# Mutating an antibody Fv against an XRE family transcriptional regulator

The target is an XRE family transcriptional regulator from Bradyrhizobium canariense.

Target sequence: MMSTKKKLPANRLPNADEYQLKAALIVQLKRLMAEREVTQTEAAKLVGVKQPKISKLLQGQFKLVSVEKLLRMLAAFDQDVEIKIKPHRKRGEGGRITFIRA

Starting Fv, numbered sequentially along each chain: VH: EVQLVQSGAEVKKPGESLKISCKGSGYTFTSYGIGWVRQMPGKGLEWMGIIDPADSDTRYSPSFQGQVTISADKSISTAYLQWSSLKASDTAMYYCARWNHLIDAFDFWGQGTLVTVSS VL: DIVMTQSPDSLAVSLGERATINCKSSQSLFNSTFFVNLVAWYQQKPGQPPKLLIYWASYRFSGVPDRFSGSGSGTDFTLTISSLQAEDVAVYYCQQSYELPFTFGQGTKVEIK

Modelled complex:
């Protein structure tokens, strides 16, 4: 008799949370650039990338940039990033990754 | 300090031409758009159009297309709004405002230029 | 064109009390690339040019007192002044930047009762 494996519980799509997190981090970058009167050329120098890469991020082309890279860009703008992990309310559903604006 | 300084008030007759100016200072002029906003006496704000001074890409509200010309001279950090033939209905306050595409808002505004057109 | 409709047209509030201004758009202003709503709020005091208060529906611009807050999503947006001060007497405008032509609400005049 072949055993039947149970299908894993359905969860939210992981890429949706990641995309939304990246968008939120870029929103913070856009806000900081505006607040400090920083041009795209200046921002690129500050975070250590070429200016066209900054331009693409600001236009919404950010699927390939890592969350780590975005966090390092925010740190270059003198931002502290804190990560809080708490239990998800319902076991077995999988957790959520969300951005909370301070 | 970011500033937008507009040219002084104007009193004109119908049919006359006019060109008013908006000079930006304290920032990289070609990194931001300049929009023009009309406010008729006792009325609200109306977006007229916007220019990107870097390449002179210019967009007009349909209500103002063909009625005015928006231009810029980036070598002197100045934007312009002009009429070839003023009407009495052009009597209004005209603001320039800096468009910040990073935050999708007009973040700094000029003092305004009052244009009065009367017979 | 996107129509921005404010309510009320005018509002009288006692010093220190809450003022609430509503703005409704004729279509959703939600940007699905950055997950922000493309609404700004401006304050225009008598005899002065407009001044930016709020962008992306809820982000306070630099130098704006924290008694000003914005909220809402989609088509329904709110500007709140949590404790009205004498210097807050002005006309307030919402504005959409979702598409050209940019459009403003008709304004809400705030006065002290």
């Amino acid at each position: 008799m072949m055993s039947t494996k149970k299908k894993l519980p359905a969860n939210r799509l992981p890429n949706a949370d990641e995309y939304q997190l990246k968008a939120a981090l870029i929103v913070q970058l856009k806000r900081l650039m505006a607040e400090r009167e920083v041009t795209q050329t200046e921002a690129a120098k500050l975070v250590g990338v070429k200016q066209p890469k900054i331009s693409k991020l600001l236009q919404g082309q950010f699927k390939l940039v890592s969350v780590e890279k975005l966090l390092r860009m925010l740190a270059a703008f003198d931002q502290d990033v804190e990560i809080k992990i708490k239990p998800h309310r319902k076991r077995g559903e999988g957790g959520r990754i969300t951005f909370i604006r301070a | 300090e970011v500033q937008l300084v507009q040219s002084g008030a104007e009193v004109k007759k119908p049919g006359e031409s006019l060109k008013i100016s908006c000079k930006g200072s304290g920032y990289t002029f070609t990194s931001y758009g300049i929009g023009w906003v009309r406010q008729m006496p006792g009325k609200g704000l109306e977006w007229m159009g916007i220019i990107d001074p870097a390449d002179s890409d210019t967009r007009y509200s349909p209500s103002f297309q063909g009625q005015v010309t928006i231009s810029a001279d980036k070598s002197i950090s100045t934007a312009y709004l002009q009429w070839s033939s003023l009407k009495a209905s052009d009597t209004a306050m005209y603001y320039c405002a800096r468009w910040n595409h990073l935050i999708d808002a007009f973040d700094f505004w000029g003092q305004g230029t009052l244009v009065t057109v009367s017979s | 064109d996107i129509v921005m409709t404010q309510s009320p047209d005018s509002l009288a509030v006692s010093l220190g009390e809450r003022a609430t201004i509503n703005c409704k758009s004729s279509q959703s202003l939600f940007n699905s690339t950055f997950f922000v709503n493309l609404v700004a709020w401006y304050q225009q005091k008598p005899g002065q040019p407009p001044k930016l208060l709020i962008y992306w529906a809820s982000y306070r611009f630099s130098g704006v007192p924290d008694r000003f807050s914005g909220s809402g999503s989609g088509t329904d947006f709110t500007l709140t002044i949590s404790s009205l001060q004498a210097e807050d007497v002005a006309v307030y405008y919402c504005q959409q930047s979702y598409e050209l032509p940019f459009t403003f609400g008709q304004g809400t005049k705030v006065e002290i009762k």

All structures and effects on binding described here are computed predictions, not measurements.

## Design 1: VL Y55F

True or false: VL Y55F weakens predicted binding to the target?

False; predicted binding barely shifts. VL Tyr55, a framework residue, only grazes target Arg31. Phenylalanine, which lacks the hydroxyl, settles against that arginine, but VL Thr33, Phe34 and Phe35 lose contact with target Gly60, Leu58 and Ala23, respectively. The gain and losses may cancel. The starting Fv remains the parent sequence, the one on which new mutations are made.

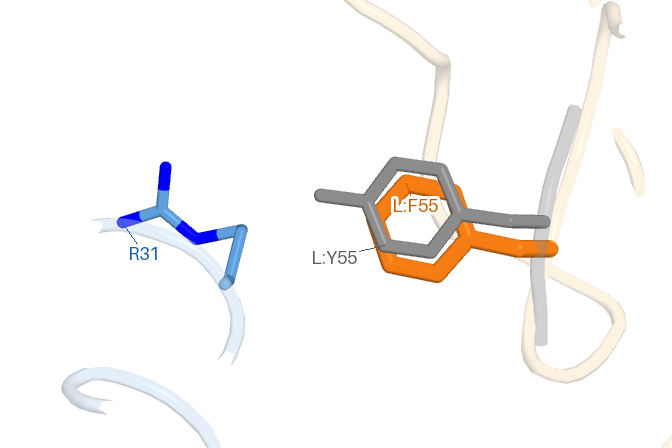
VL Y55F beside target Arg31, with the old side chain in gray, the new one in orange and target residues in blue. The close-ups each come from a single predicted structure, whose polar contacts are dashed; the discussion ignores those that don't recur across predictions.

## Design 2: VL S97T and Y98A

In which direction do VL S97T and Y98A together shift affinity?

Upward; affinity is predicted to rise. Neither CDR-L3 position makes lasting contact with the target before or after, so the contacts do not explain the gain, and neither mutation can be credited alone. Both enter the parent sequence.

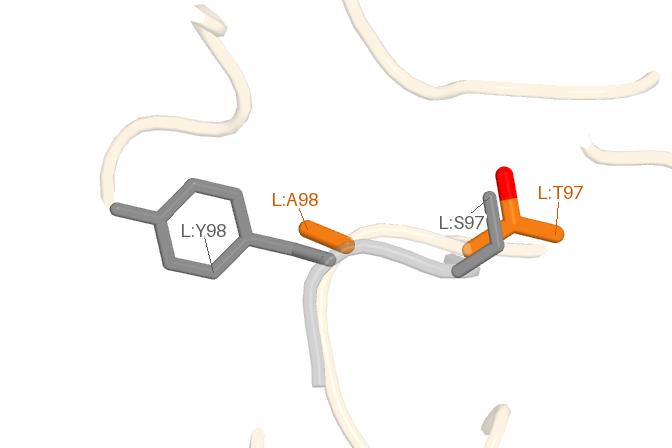
VL S97T and Y98A, with no target residue near enough to draw.

## Design 3: VL F35I and S58D

Good or bad for binding: VL F35I with VL S58D?

Good, according to the prediction. In CDR-L1, isoleucine covers target Tyr19, Gln20 and Ala23 as phenylalanine does, suggesting that this helical patch does not need an aromatic ring. In CDR-L2, aspartate keeps the backbone hydrogen bond to target Arg101 and replaces serine's other hydrogen bond to it with a salt bridge. Neighboring VL Tyr59 also gains a hydrogen bond to target Gln28.

Pairing opposite charges is a plausible source of the improvement, although the mutations are not tested separately. Both are carried forward.

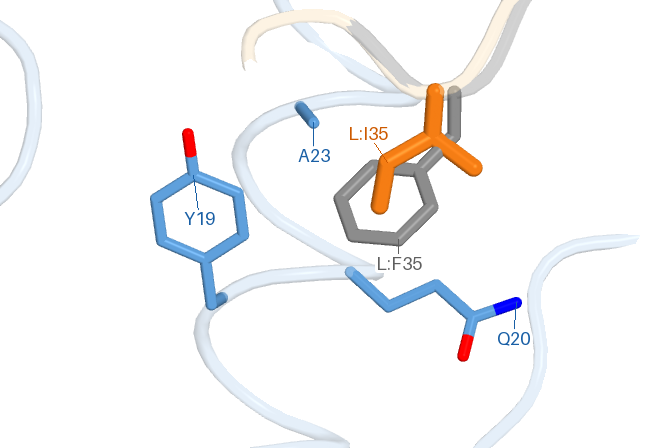
VL F35I with target Tyr19, Gln20 and Ala23.

## Design 4: VH I103W and VL Y59D

True or false: combining VH I103W and VL Y59D makes the Fv a weaker binder?

True; it is predicted to become far weaker. In the parent sequence, VH Ile103 of CDR-H3 rests on target Ala34, while VL Tyr59 of CDR-L2 lies against target Val27, Arg31 and Arg101 and hydrogen-bonds to Gln28. The variant cannot be placed reliably on the target, so its contacts are unknown. Tryptophan may be too bulky beside the helix, or aspartate too short and polar to replace the tyrosine ring. Neither mutation is kept.

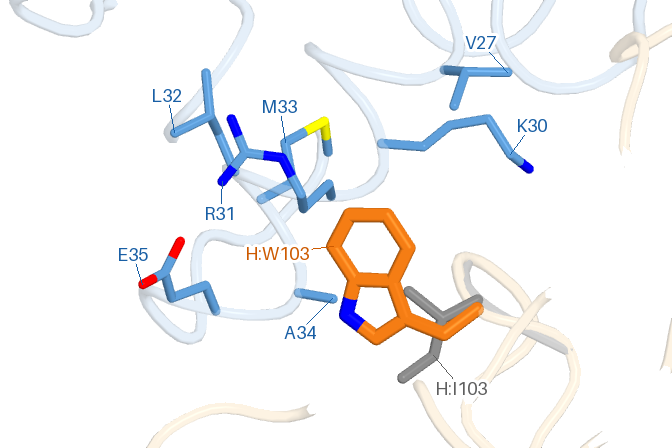
VH I103W, laid onto the parent's pose, with target Val27, Lys30, Arg31, Ala34 and their neighbors.

## Design 5: VH N100H and VL D58E

Which way does affinity move with VH N100H and VL D58E?

Downward; it is expected to drop. Histidine in CDR-H3 sits against target Ala34, which asparagine only brushes. Glutamate keeps the salt bridge and backbone hydrogen bond to target Arg101 and adds packing there. VH Leu102 gains packing with target Lys30, and VL Tyr55 engages target Arg31.

However, VL Phe34 and Val36 both leave target Val27, and VH Leu102 leaves target Ala34. The larger side chains may nudge the Fv away from hydrophobic contacts worth more than the new ones. The parent sequence stands.

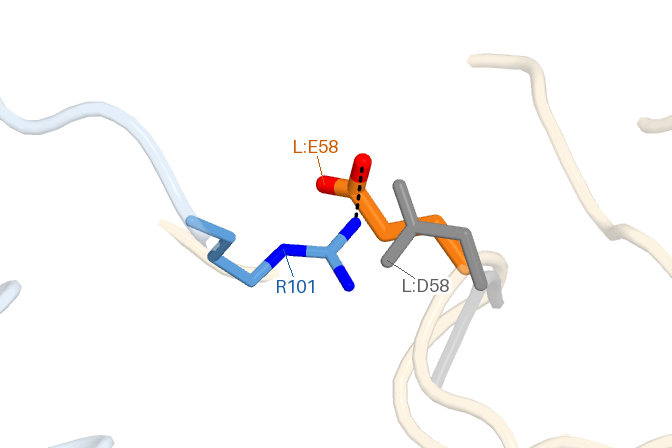
VL D58E with target Arg101.

## Design 6: VH D52N

Is VH D52N good or bad for binding?

Good; modelled binding improves. The mutation removes a negative charge from CDR-H2 while keeping nearly the same shape. Neither aspartate nor asparagine touches the target consistently, so the contacts offer no explanation. VH D52N joins the parent sequence.

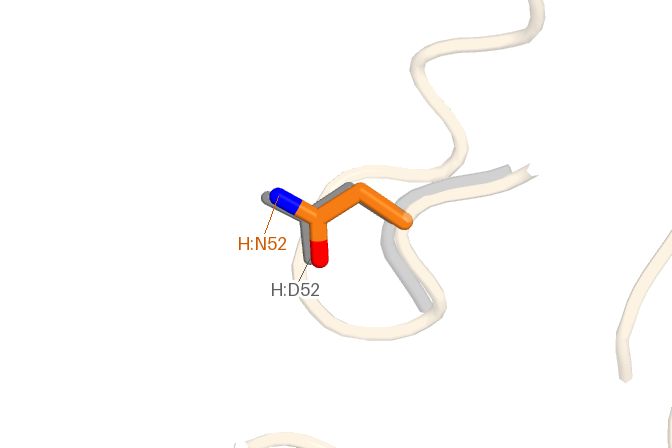
VH D52N, with no target residue close enough to show.

## Design 7: VL F34V

True or false: VL F34V loosens the Fv's predicted hold on the target?

True, and by a large margin. VL Phe34 of CDR-L1 nestles among target Ile26, Val27, Lys30, Gln59, Gly60 and Phe62, bridging separate stretches of the target chain. Valine merely skims target Ala23, Val27 and Phe62, and the backbone hydrogen bond between VH Leu102 and target Lys30 disappears. Being hydrophobic is apparently not enough here: the side chain also needs the reach and breadth to fill the site. The mutation is discarded.

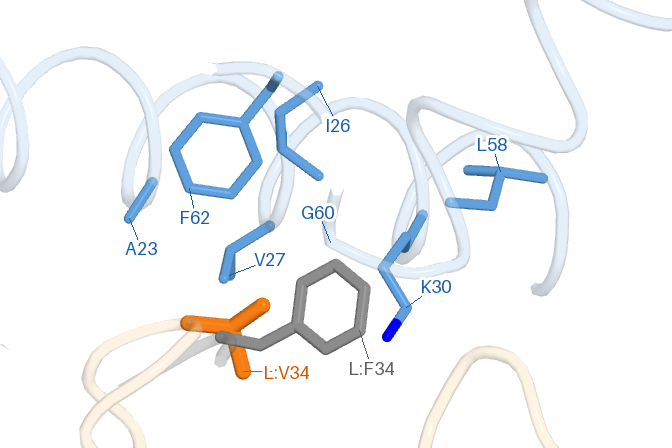
VL F34V among target Ala23, Ile26, Val27, Lys30, Leu58, Gly60 and Phe62.

## Design 8: VL F34P

In which direction does VL F34P shift affinity?

Downward; predicted affinity falls steeply. Of the phenylalanine's partners, proline retains only target Val27. In the same loop, VL Thr33 loses its backbone hydrogen bond to target Tyr19, and VL Ile35 also parts from that tyrosine. VH Leu102 trades its backbone hydrogen bond to target Lys30 for packing.

Like valine, proline probably leaves the site underfilled, and its constrained backbone may also reshape CDR-L1. The parent sequence keeps VL Phe34.

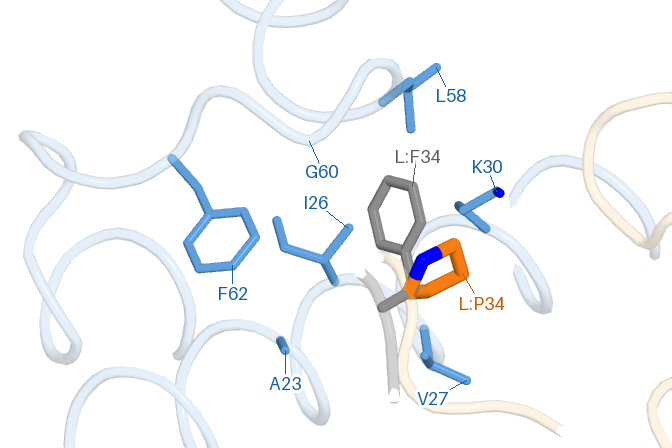
VL F34P among target Ala23, Ile26, Val27, Lys30, Leu58, Gly60 and Phe62.

## Design 9: VH L102M and VL F34M

Good or bad for binding: VH L102M with VL F34M?

Bad; computed binding weakens. VH Leu102 of CDR-H3 contacts target Met33, Ala34 and Leu58 and makes a backbone hydrogen bond to Lys30. Methionine there lies against target Lys30, Met33, Gln40 and Leu58 but gives up Ala34 and the hydrogen bond, while VH His101 gains a hydrogen bond to target Gln40.

VL Met34 holds target Ile26, Val27 and Phe62 but misses Lys30, Gln59 and Gly60. A flexible chain seems to replace the ring only in part, though either mutation could account for the decline. Neither is carried forward.

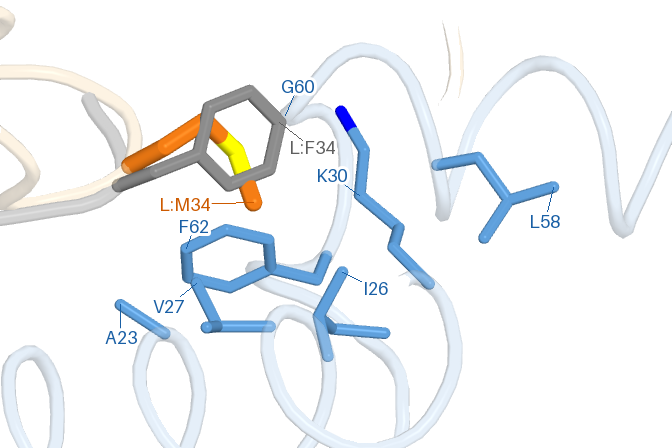
VL F34M among target Ala23, Ile26, Val27, Lys30, Leu58, Gly60 and Phe62.

## Design 10: VH Y27P

True or false: VH Y27P makes the Fv a weaker binder?

False; predicted binding stays about the same. VH Tyr27 of CDR-H1 has only a glancing contact with target Glu37, and proline makes no persistent contact. Even this drastic swap appears tolerable where there is so little interaction to lose. The parent sequence is unchanged.

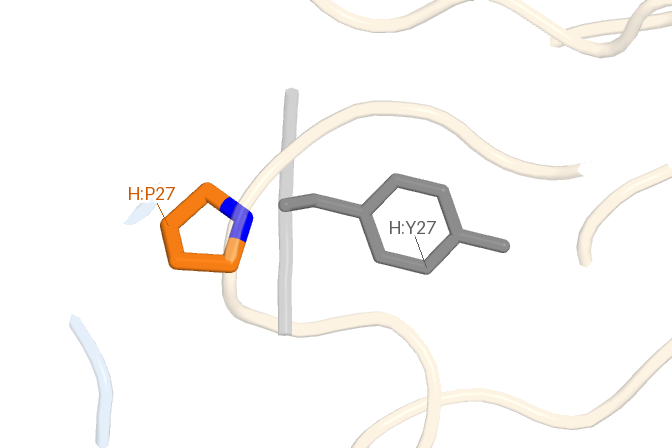
VH Y27P, with the parent laid onto the new pose and no target residue near enough to draw.

## Design 11: VH R98Q

Which way does VH R98Q move affinity?

Downward; a large drop is predicted. VH Arg98 of CDR-H3 forms a salt bridge with Glu37 in a target loop. Glutamine, shorter and neutral, hardly reaches it. New packing of VH Leu102 against target Lys30 and VL Ser62 against target Glu35 does not compensate.

The arginine may also offset the negative charge of VH Asp107, which lies close to target Glu37. VH Arg98 stays in the parent sequence.

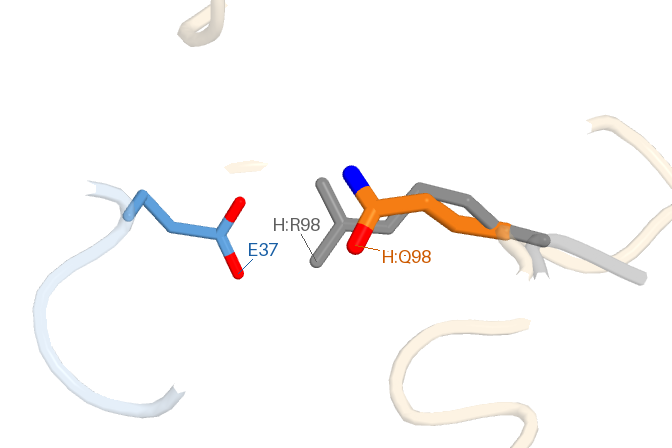
VH R98Q with target Glu37.

## Design 12: VL D58E and Y59K

Are VL D58E and Y59K together good or bad for binding?

Bad; predicted binding is far weaker. The parent's CDR-L2 holds target Arg101 through the VL Asp58 salt bridge and the VL Tyr59 ring, which also covers target Val27 and Arg31. No trustworthy arrangement of the new complex emerges, so any explanation is tentative. Glutamate preserves the negative charge, but lysine removes the ring and could be repelled by the target's arginines. D58E also appears in the weaker design 5, so lysine cannot take all the blame. Both mutations are dropped.

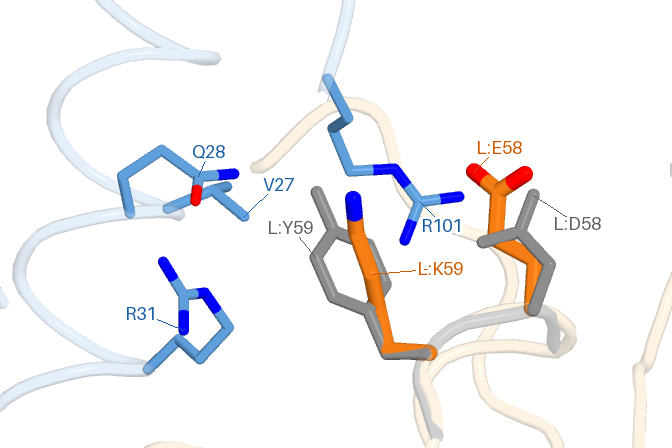
VL D58E and Y59K, laid onto the parent's pose, with target Val27, Gln28, Arg31 and Arg101.

## Design 13: VH I103K and VL Y59N

True or false: VH I103K with VL Y59N weakens binding?

True; binding is expected to weaken greatly. The modelled pose is too uncertain to reveal new contacts. Lysine puts a charge where VH Ile103 meets the nonpolar target Ala34, and asparagine probably cannot span target Val27, Arg31 and Arg101 as VL Tyr59 does. As in design 4, both positions change at once, so their effects cannot be separated. The parent sequence is retained.

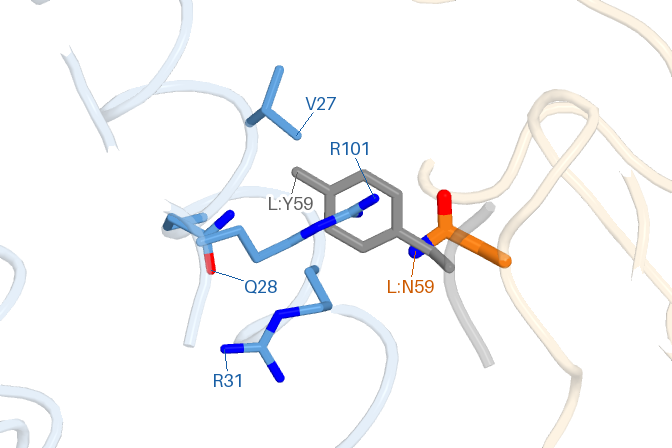
VL Y59N with target Val27, Gln28, Arg31 and Arg101.

## Design 14: VL D58R

In which direction does VL D58R shift affinity?

Downward; modelled affinity drops. The salt bridge and backbone hydrogen bond to target Arg101 give way to like charges in close proximity. VL Tyr55 and Trp56 gain contacts with target Arg31, but VL Phe34 and Val36 lose target Val27, and VL Tyr59 loses its hydrogen bond to target Gln28. Since this mutation is made alone, it supports the inference that charge matters at this CDR-L2 position. The parent sequence keeps aspartate.

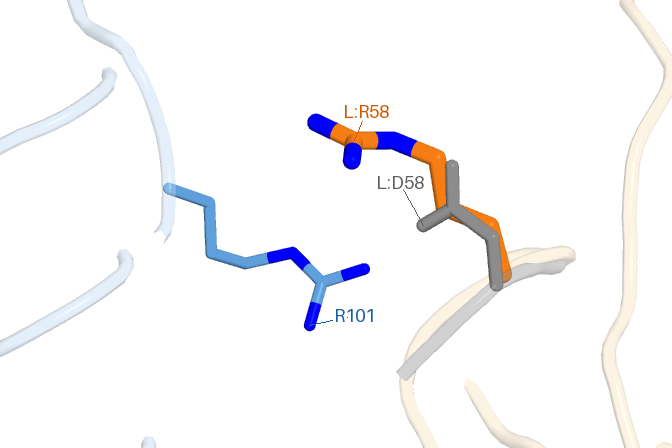
VL D58R with target Arg101.

## Design 15: VL I35P and W56N

Good or bad for binding: VL I35P with VL W56N?

Bad, with a large predicted loss. Proline in CDR-L1 keeps target Ala23 but loses Tyr19 and Gln20. In CDR-L2, tryptophan's packing against target Val27 and Lys30 is replaced by an asparagine hydrogen bond to target Arg31.

VL Phe34 gains target Ala23 and Leu58 but leaves Lys30, VL Thr33 leaves target Gly60, and VH Leu102 swaps its backbone hydrogen bond to target Lys30 for packing. Lost hydrophobic coverage is a likely cause, though each mutation's share is unknown. Neither is kept.

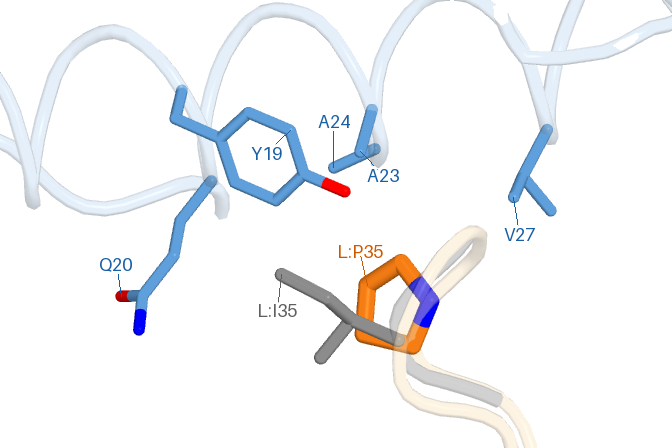
VL I35P with target Tyr19, Gln20, Ala23, Ala24 and Val27.

## The best design

Design 6 is the best overall, carrying VH D52N and VL F35I, S58D, S97T and Y98A. It is predicted to bind far better than the starting Fv, and its interface is modelled with confidence.

Final sequence: VH: EVQLVQSGAEVKKPGESLKISCKGSGYTFTSYGIGWVRQMPGKGLEWMGIINPADSDTRYSPSFQGQVTISADKSISTAYLQWSSLKASDTAMYYCARWNHLIDAFDFWGQGTLVTVSS VL: DIVMTQSPDSLAVSLGERATINCKSSQSLFNSTFIVNLVAWYQQKPGQPPKLLIYWADYRFSGVPDRFSGSGSGTDFTLTISSLQAEDVAVYYCQQTAELPFTFGQGTKVEIK

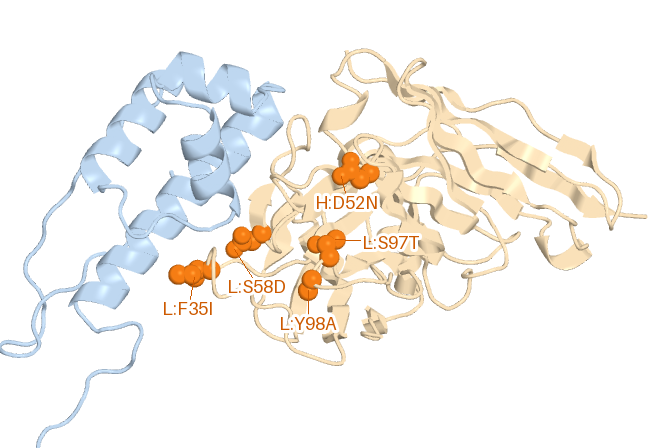
The final complex, with the target in pale blue, the Fv in pale orange and side chains that differ from the start as orange spheres.

## What this target wants from a binder

The predictions favor hydrophobic coverage of the target's helical surface from Tyr19 to Ala34, together with complementary charges at its loops. The clearest requirements are a broad aromatic side chain at VL 34, where phenylalanine is preferred, and a long, positive one at VH 98, where arginine pairs with target Glu37. Aspartate at VL 58 is favored opposite target Arg101.

Paired mutations suggest, less directly, keeping aromatic VL Trp56 and Tyr59 around target Val27, aliphatic VH Leu102 and Ile103 around target Ala34, and hydrophobic VL Ile35 against target Tyr19. VH Asn52 and the VL Thr97 and Ala98 pair are also favored, for reasons the contacts do not reveal.

The predictions argue against shrinking VL Phe34, neutralizing VH Arg98, placing a positive charge beside target Arg101, or trading the CDR-L2 rings at VL 56 and 59 for polar or charged side chains. New contacts elsewhere are no assurance of better predicted binding when these interactions are lost.